Researcher: A phenylalanine sits among the many arginines of this site on our target, small ribosomal subunit protein uS9 from Gemmatimonas aurantiaca.

The target sequence is: MSEQIQSVGRRKEAVCRLYLTPGSGKWLVNGRTLGDYFPRPTLVSAIQQPFTLTDTLGRFDVKATIDGGGVSGQAGAVRLAVARALVQVDETNRKKLREFGLLTRDAREVERKKPGRAGARKRFQFSKR

The starting design, a three-helix minibinder of 78 residues, is: DDIEEFILTIQTYLTMFGKTGNLGQYSREELEEMLEMAIEYKEMLEEERKEDEEEADAIEFQIKLVSRFIAALRKALQ

Predicted complex (target, then binder):
């Protein structure tokens, strides 16, 4: 096996252990494909944003083991783990990943009792360039 | 949960806006929904800034980014 990078991402109760190797963009998440494990396209898009921001989409194979939390928390944990792995690939990624909120702490305490606009759940897909 | 998915969604829009600056492919309805989400997310960031000194500089950058996004959305909706 060539270079393998390992990272951990946590989001609320969800924990993702992630292994990144050079490849063709294949995903294995708890033994399933990315789209099979996360059937909502918005979560898949979110998970892949660190690759998009760093222009590395399709350059790595990903193996992830996820435990705990709900599906959105798990998606957040995976995204954080990807971002952390990409910092290990190239430290210059840290600044932009952090600035775009992709290296946010694994706990977000600002989820106050402010529900208000919660009904604005959107499911668009943002087209890639 | 619902809050987590909201945060993931709006951050995805912000990442793409930060990379491309392009809103021309969205319908008016889509732009209006994005504007509502962006305003709510900015409020959340402002509250987070008060409570997280360690990440304050990154949160400030995100507030500036979402503010530019809101301005661009409002201009597109004129």
């Amino acid at each position: 096996m060539s270079e393998q990078i390992q990272s951990v991402g946590r989001r609320k109760e969800a924990v993702c252990r992630l292994y990144l190797t050079p490849g063709s963009g294949k995903w294995l998440v708890n033994g399933r494909t990315l789209g099979d494990y996360f059937p909502r396209p918005t979560l898949v898009s979110a998970i892949q944003q660190p690759f998009t921001l760093t222009d590395t989409l399709g350059r790595f194979d990903v193996k992830a083991t996820i435990d705990g939390g709900g599906v959105s928390g798990q998606a957040g944990a995976v995204r954080l783990a990807v971002a952390r792995a990409l910092v290990q690939v190239d430290e210059t990624n840290r600044k932009k990943l952090r600035e775009f909120g992709l290296l946010t702490r694994d706990a977000r305490e600002v989820e106050r009792k402010k529900p208000g606009r919660a009904g604005a759940r959107k499911r668009f897909q943002f087209s890639k360039r | 949960d619902d809050i987590e998915e909201f945060i993931l969604t709006i951050q995805t829009y912000l990442t793409m806006f930060g990379k491309t600056g392009n809103l021309g492919q969205y319908s008016r309805e889509e732009l209006e929904e994005m504007l509502e989400m962006a305003i709510e997310y900015k409020e959340m960031l402002e509250e987070e800034r008060k409570e997280d000194e360690e990440e304050a500089d990154a949160i400030e950058f995100q507030i500036k980014l979402v503010s530019r996004f809101i301005a661009a959305l409002r201009k597109a909706l004129q």

How do they meet?

Modeller: Structures and outcomes here are all computed, with each verdict coming from a modelled interface rather than an experiment. That phenylalanine, target F100, touches binder T15 and L65. The binder's first helix lies against target A46, Q49 and R79, while acidic binder residues pair with target R11, R40, R98, R112 and R117.

Researcher: The first round makes I3→L and T20→S, both in helix 1. What happens?

Modeller: The calculation favors the pair, which gives us a new working design. Binder I3 has no consistent partner, whereas leucine just grazes target V110. Position 20 makes no lasting contact either way, so the contacts explain little of the gain.

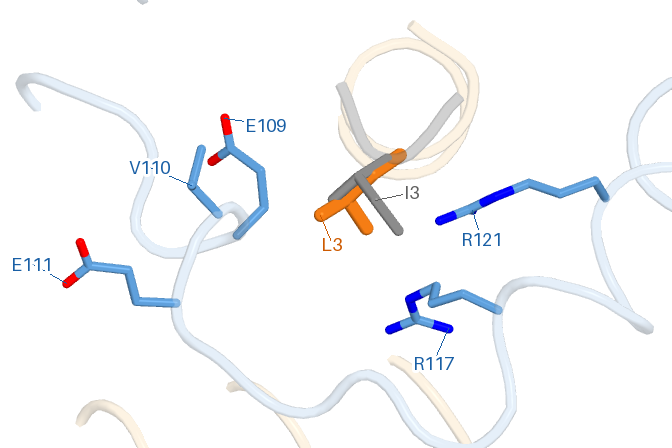
I3→L near target V110 and E111, with the old side chain gray, the new one orange and target residues blue. Dashes in these pictures mark polar contacts in a single prediction; the text goes by what most predictions agree on, which may be fewer bonds.

Researcher: What about L8→M and T15→I, in the same helix?

Modeller: The result is level, so neither is kept. Methionine retains target A46 and exchanges R79 for A75, while isoleucine retains Q49 and F100 and exchanges L53 for L102. The binder shifts, and the gains and losses may simply cancel.

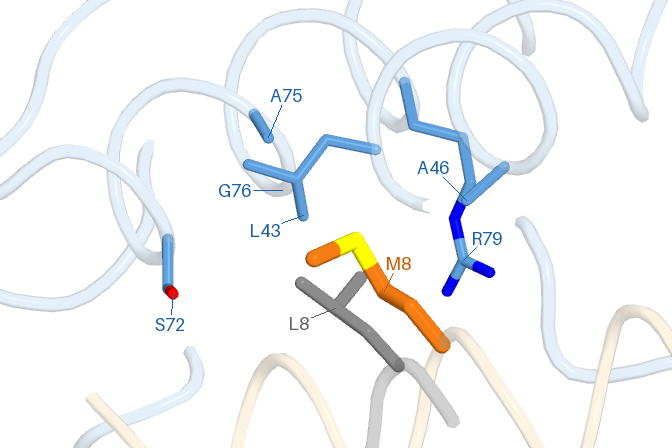
L8→M beside target A46, A75 and R79.

Researcher: And D2→N in helix 1 with F61→H in helix 3?

Modeller: That pair is disfavored and dropped. Asparagine gains a hydrogen bond to the backbone of target A118 as the pose moves. Binder F61 rests against target E99 and F100, but histidine keeps only E99. A smaller, more polar ring may cover that patch less well, though the changes are not separated.

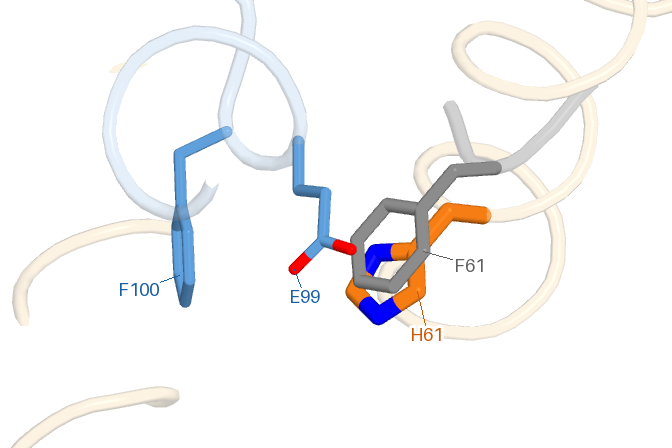
F61→H beside target E99 and F100.

Researcher: How do D1→Y at the N-terminus and M37→F in helix 2 fare?

Modeller: The calculation disfavors them, and the working design stands. Binder D1 has a salt bridge to target K12, which gives way to a backbone hydrogen bond with R123. Neither residue at position 37 has a steady partner. The binder also moves, separating its A58 and F61 from target R98 and F100, which could add to the cost.

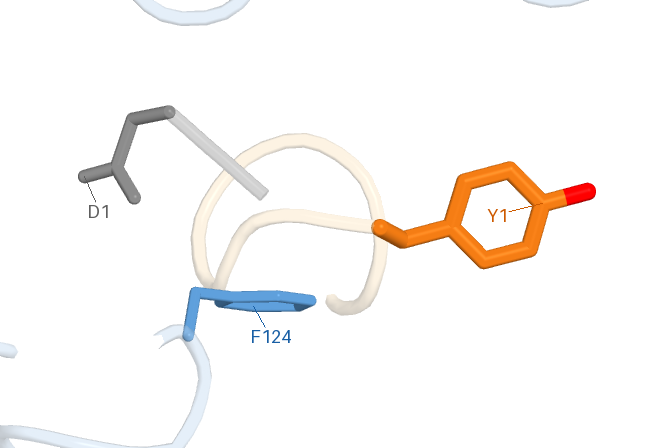
D1→Y near target F124, with the old binder laid onto the new pose.

Researcher: Suppose L8→M comes with T12→V, a turn along the helix?

Modeller: This is disfavored, so both are set aside. Methionine contacts target L43, A46 and A75, and valine adds S45 and A46 to threonine's contact with Q49. In the shifted pose, however, binder T15, K19 and F61 lose target Q49, L53 and F100 respectively. Extra local packing seems to come at the expense of the fit farther along.

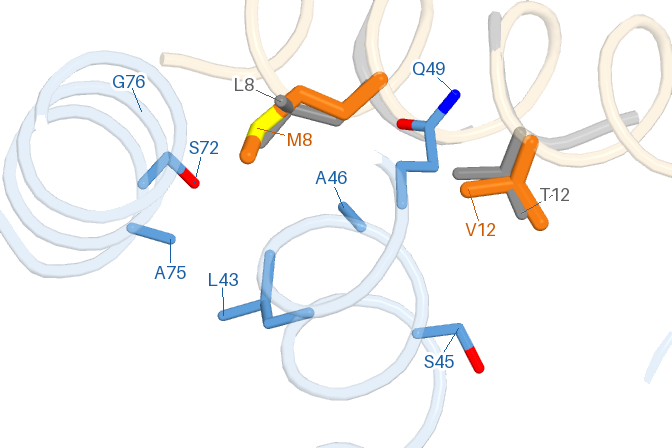
L8→M and T12→V among target L43, S45, A46, Q49 and A75.

Researcher: What of L8→M, T15→I and M16→N in helix 1, plus Y41→F in helix 2?

Modeller: Together they are favored, and all four enter the working design. Binder M8 leaves target R79 and settles on A46, A75 and G76, small residues that leave room for a flexible chain. I15 keeps threonine's partners, target Q49, L53 and F100, and adds L102, a largely nonpolar setting that suits isoleucine.

Since those two changes alone were level, M16→N, Y41→F or both make the difference. Yet binder N16 only brushes target Q49, as methionine did, and now T52, while position 41 has no steady contact. The effect may be indirect, through the altered pose.

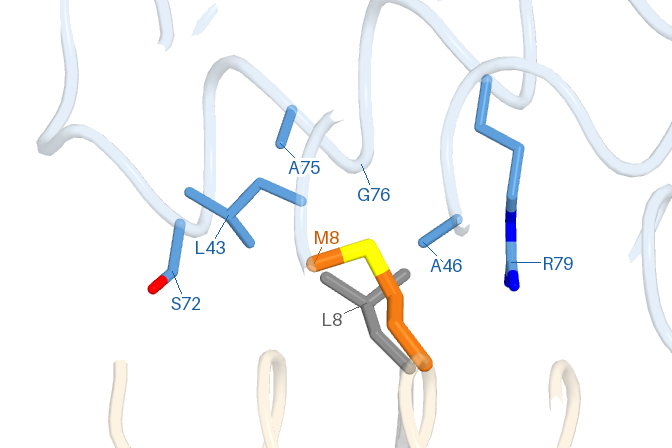
L8→M with target A46, A75, G76 and R79.

Researcher: Next come E4→M in helix 1 and E36→D in helix 2. What is the verdict?

Modeller: The calculation is indifferent, and both glutamates stay. Methionine gives up the salt bridge to target R11 but still lies against R11 and S72, and adds D106. The shorter aspartate keeps the bridge to target R123 without the packing. New contacts may offset the lost ones.

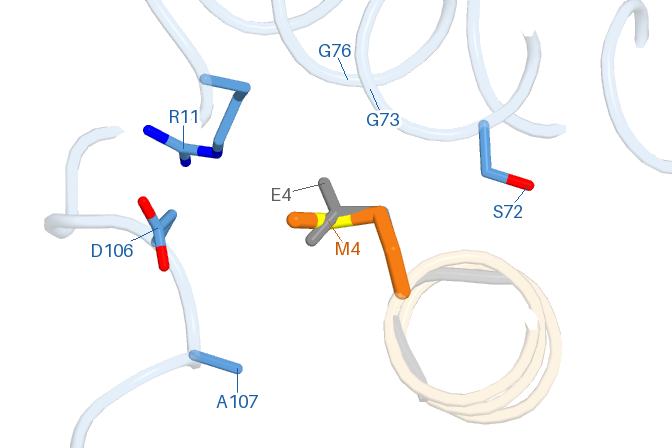
E4→M near target R11, S72 and D106.

Researcher: And D2→N with G18→A, toward opposite ends of helix 1?

Modeller: This pair is favored by the calculation and carried forward. Asparagine touches and hydrogen-bonds to target Q125, just as aspartate does in this pose. Alanine reaches target F100, where glycine had no stable contact, and binder L3 settles onto target V110. Alanine's methyl group and greater helix propensity offer a plausible reason, but no variant isolates it.

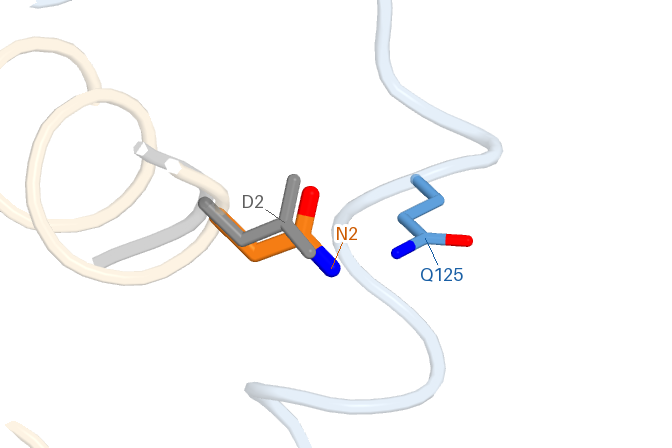
D2→N beside target Q125.

Researcher: What follows from D1→R at the terminus and E30→D in helix 2?

Modeller: It is roughly a tie, leaving the working design as it is. Position 1 swaps glancing contacts with target K12 and S72 for equally faint ones with F126 and S127, and position 30 has no regular partner. The binder shifts, trading contacts on target V110 and F124 for others on G116, F126 and S72, apparently evenly.

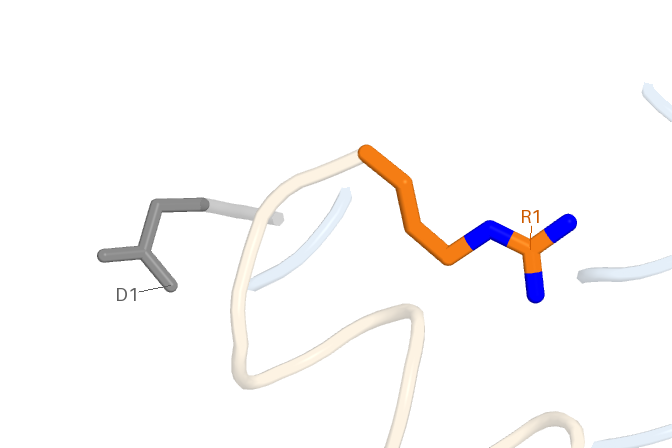
D1→R, with the old binder laid onto the new pose and no target residue near enough to draw.

Researcher: Take E4→L, F6→D and A18→I in helix 1, with E55→D in the loop before helix 3.

Modeller: The set is disfavored and discarded. Leucine cannot keep the salt bridge to target R11. Binder F6 lies against target R121 and F124, and aspartate replaces that packing with bridges to R121 and R123. Isoleucine still touches target F100, while binder D55 adds target R105 and R108 to its pairing with R98. The pose shifts, and exposed salt bridges may not repay the lost packing, though no single change can be blamed.

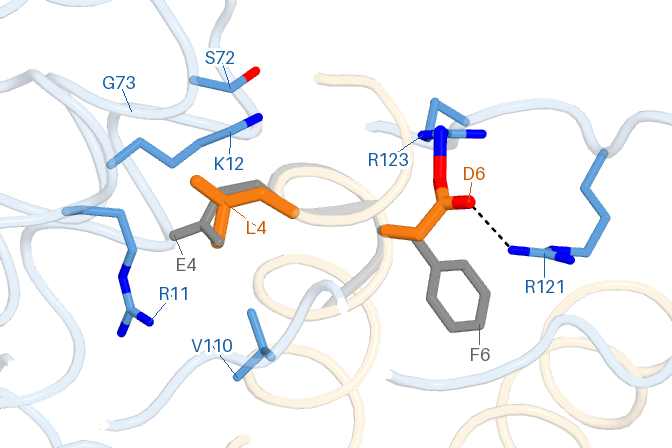
E4→L and F6→D near target R11, S72, R121 and R123.

Researcher: How about L3→D and E5→V, early in helix 1?

Modeller: They are neither favored nor disfavored, and are not adopted. Aspartate leaves target V110 for a salt bridge with R121, but sits near the like charge of E111. Valine keeps target F124 while losing glutamate's links to R40, L43 and S72. Binder D1 picks up hydrogen bonds to S72, which may partly compensate.

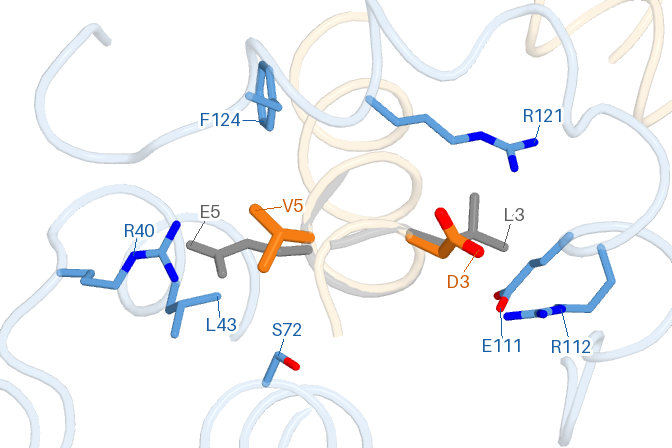
E5→V and L3→D among target R40, E111, R121 and F124.

Researcher: What do T9→I in helix 1 and F61→K in helix 3 do?

Modeller: The calculation disfavors this round, so nothing is carried over. Position 9 moves from target F124 to T42. Lysine forms a salt bridge with target E99, but loses F100 and approaches the positive K95, while binder D57 loses its bridge to target R98. As with histidine, a polar replacement for F61 may be costly, although each came with another change.

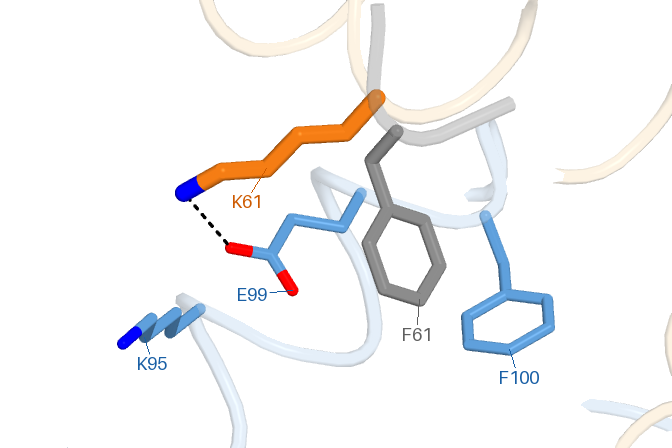
F61→K beside target K95, E99 and F100.

Researcher: And D52→Q in the loop with Q62→W in helix 3?

Modeller: They are strongly disfavored and left out. Binder D52 has no persistent contact, but Q62 lies against target E99 and F100 and hydrogen-bonds to the E99 backbone. Tryptophan may be too bulky there. The variant cannot be placed reliably on the target, so that is an inference from the old contacts.

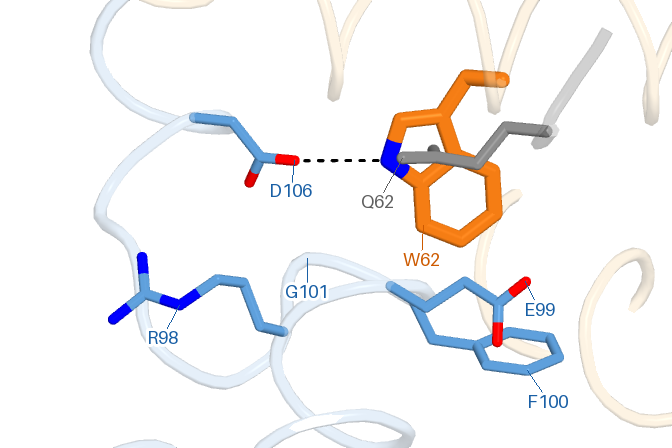
Q62→W near target E99, F100 and G101.

Researcher: What about T9→K and I15→W, both in helix 1?

Modeller: The calculation disfavors them by a wide margin, and the working design is unchanged. Binder T9 touches target F124, and I15 fits among Q49, L53, F100 and L102. Tryptophan could overfill that space, and lysine brings positive charge toward an arginine-rich stretch. The new arrangement is too uncertain to confirm either idea.

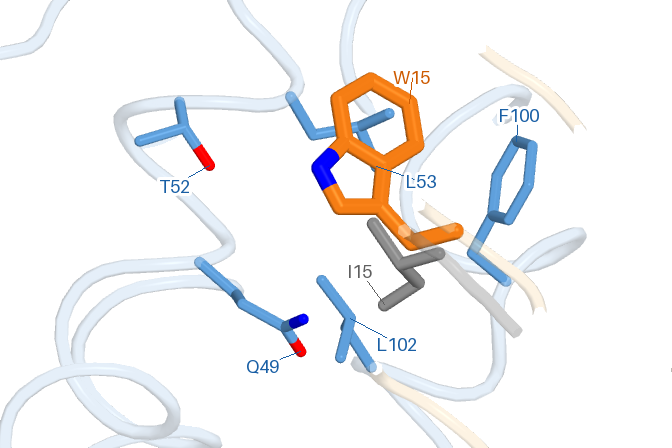
I15→W among target Q49, L53, F100 and L102.

Researcher: Which design comes out best overall?

Modeller: The one carrying D2→N, I3→L, L8→M, T15→I, M16→N, G18→A, T20→S and Y41→F. It is strongly favored over the start, and its interface is predicted with confidence.

Its sequence is: DNLEEFIMTIQTYLINFAKSGNLGQYSREELEEMLEMAIEFKEMLEEERKEDEEEADAIEFQIKLVSRFIAALRKALQ

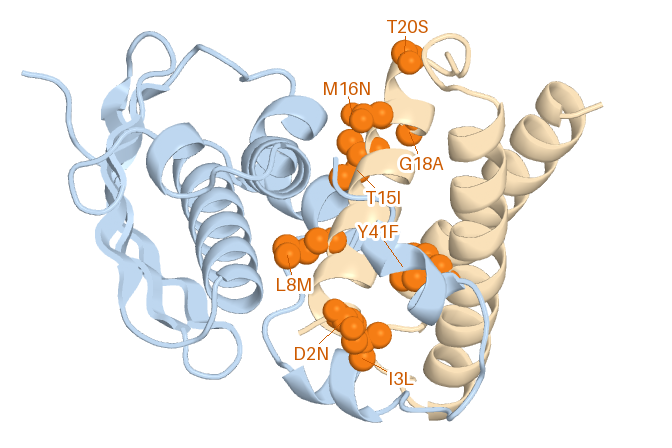
The whole final complex, with the target pale blue, the binder pale orange and side chains that differ from the start as orange spheres.

Researcher: So what does this target want from a binder?

Modeller: The predictions favor close, mostly nonpolar cover around target F100: isoleucine at binder position 15, alanine at 18, phenylalanine at 61 and leucine at 65, with Q62 supplying a hydrogen bond. Along helix 1, binder M8 lies over target A46 and A75, L3 and I7 meet V110, and aromatic F6 meets R121 and F124.

Around these, the favored design sets acids against arginines: binder E4, E5, E36, E40 and E43 pair with target R11, R40, R123, R121 and R117 respectively, and E55 and D57 share R98. The bridges from E4 and E5 each disappear in a level round, so they look negotiable.

The predictions argue against tryptophan at binder 15 or 62, polar replacements for F61, and exchanging the F6 ring for a charge. Each warning rests on changes made in combination, so the individual effects remain inferred.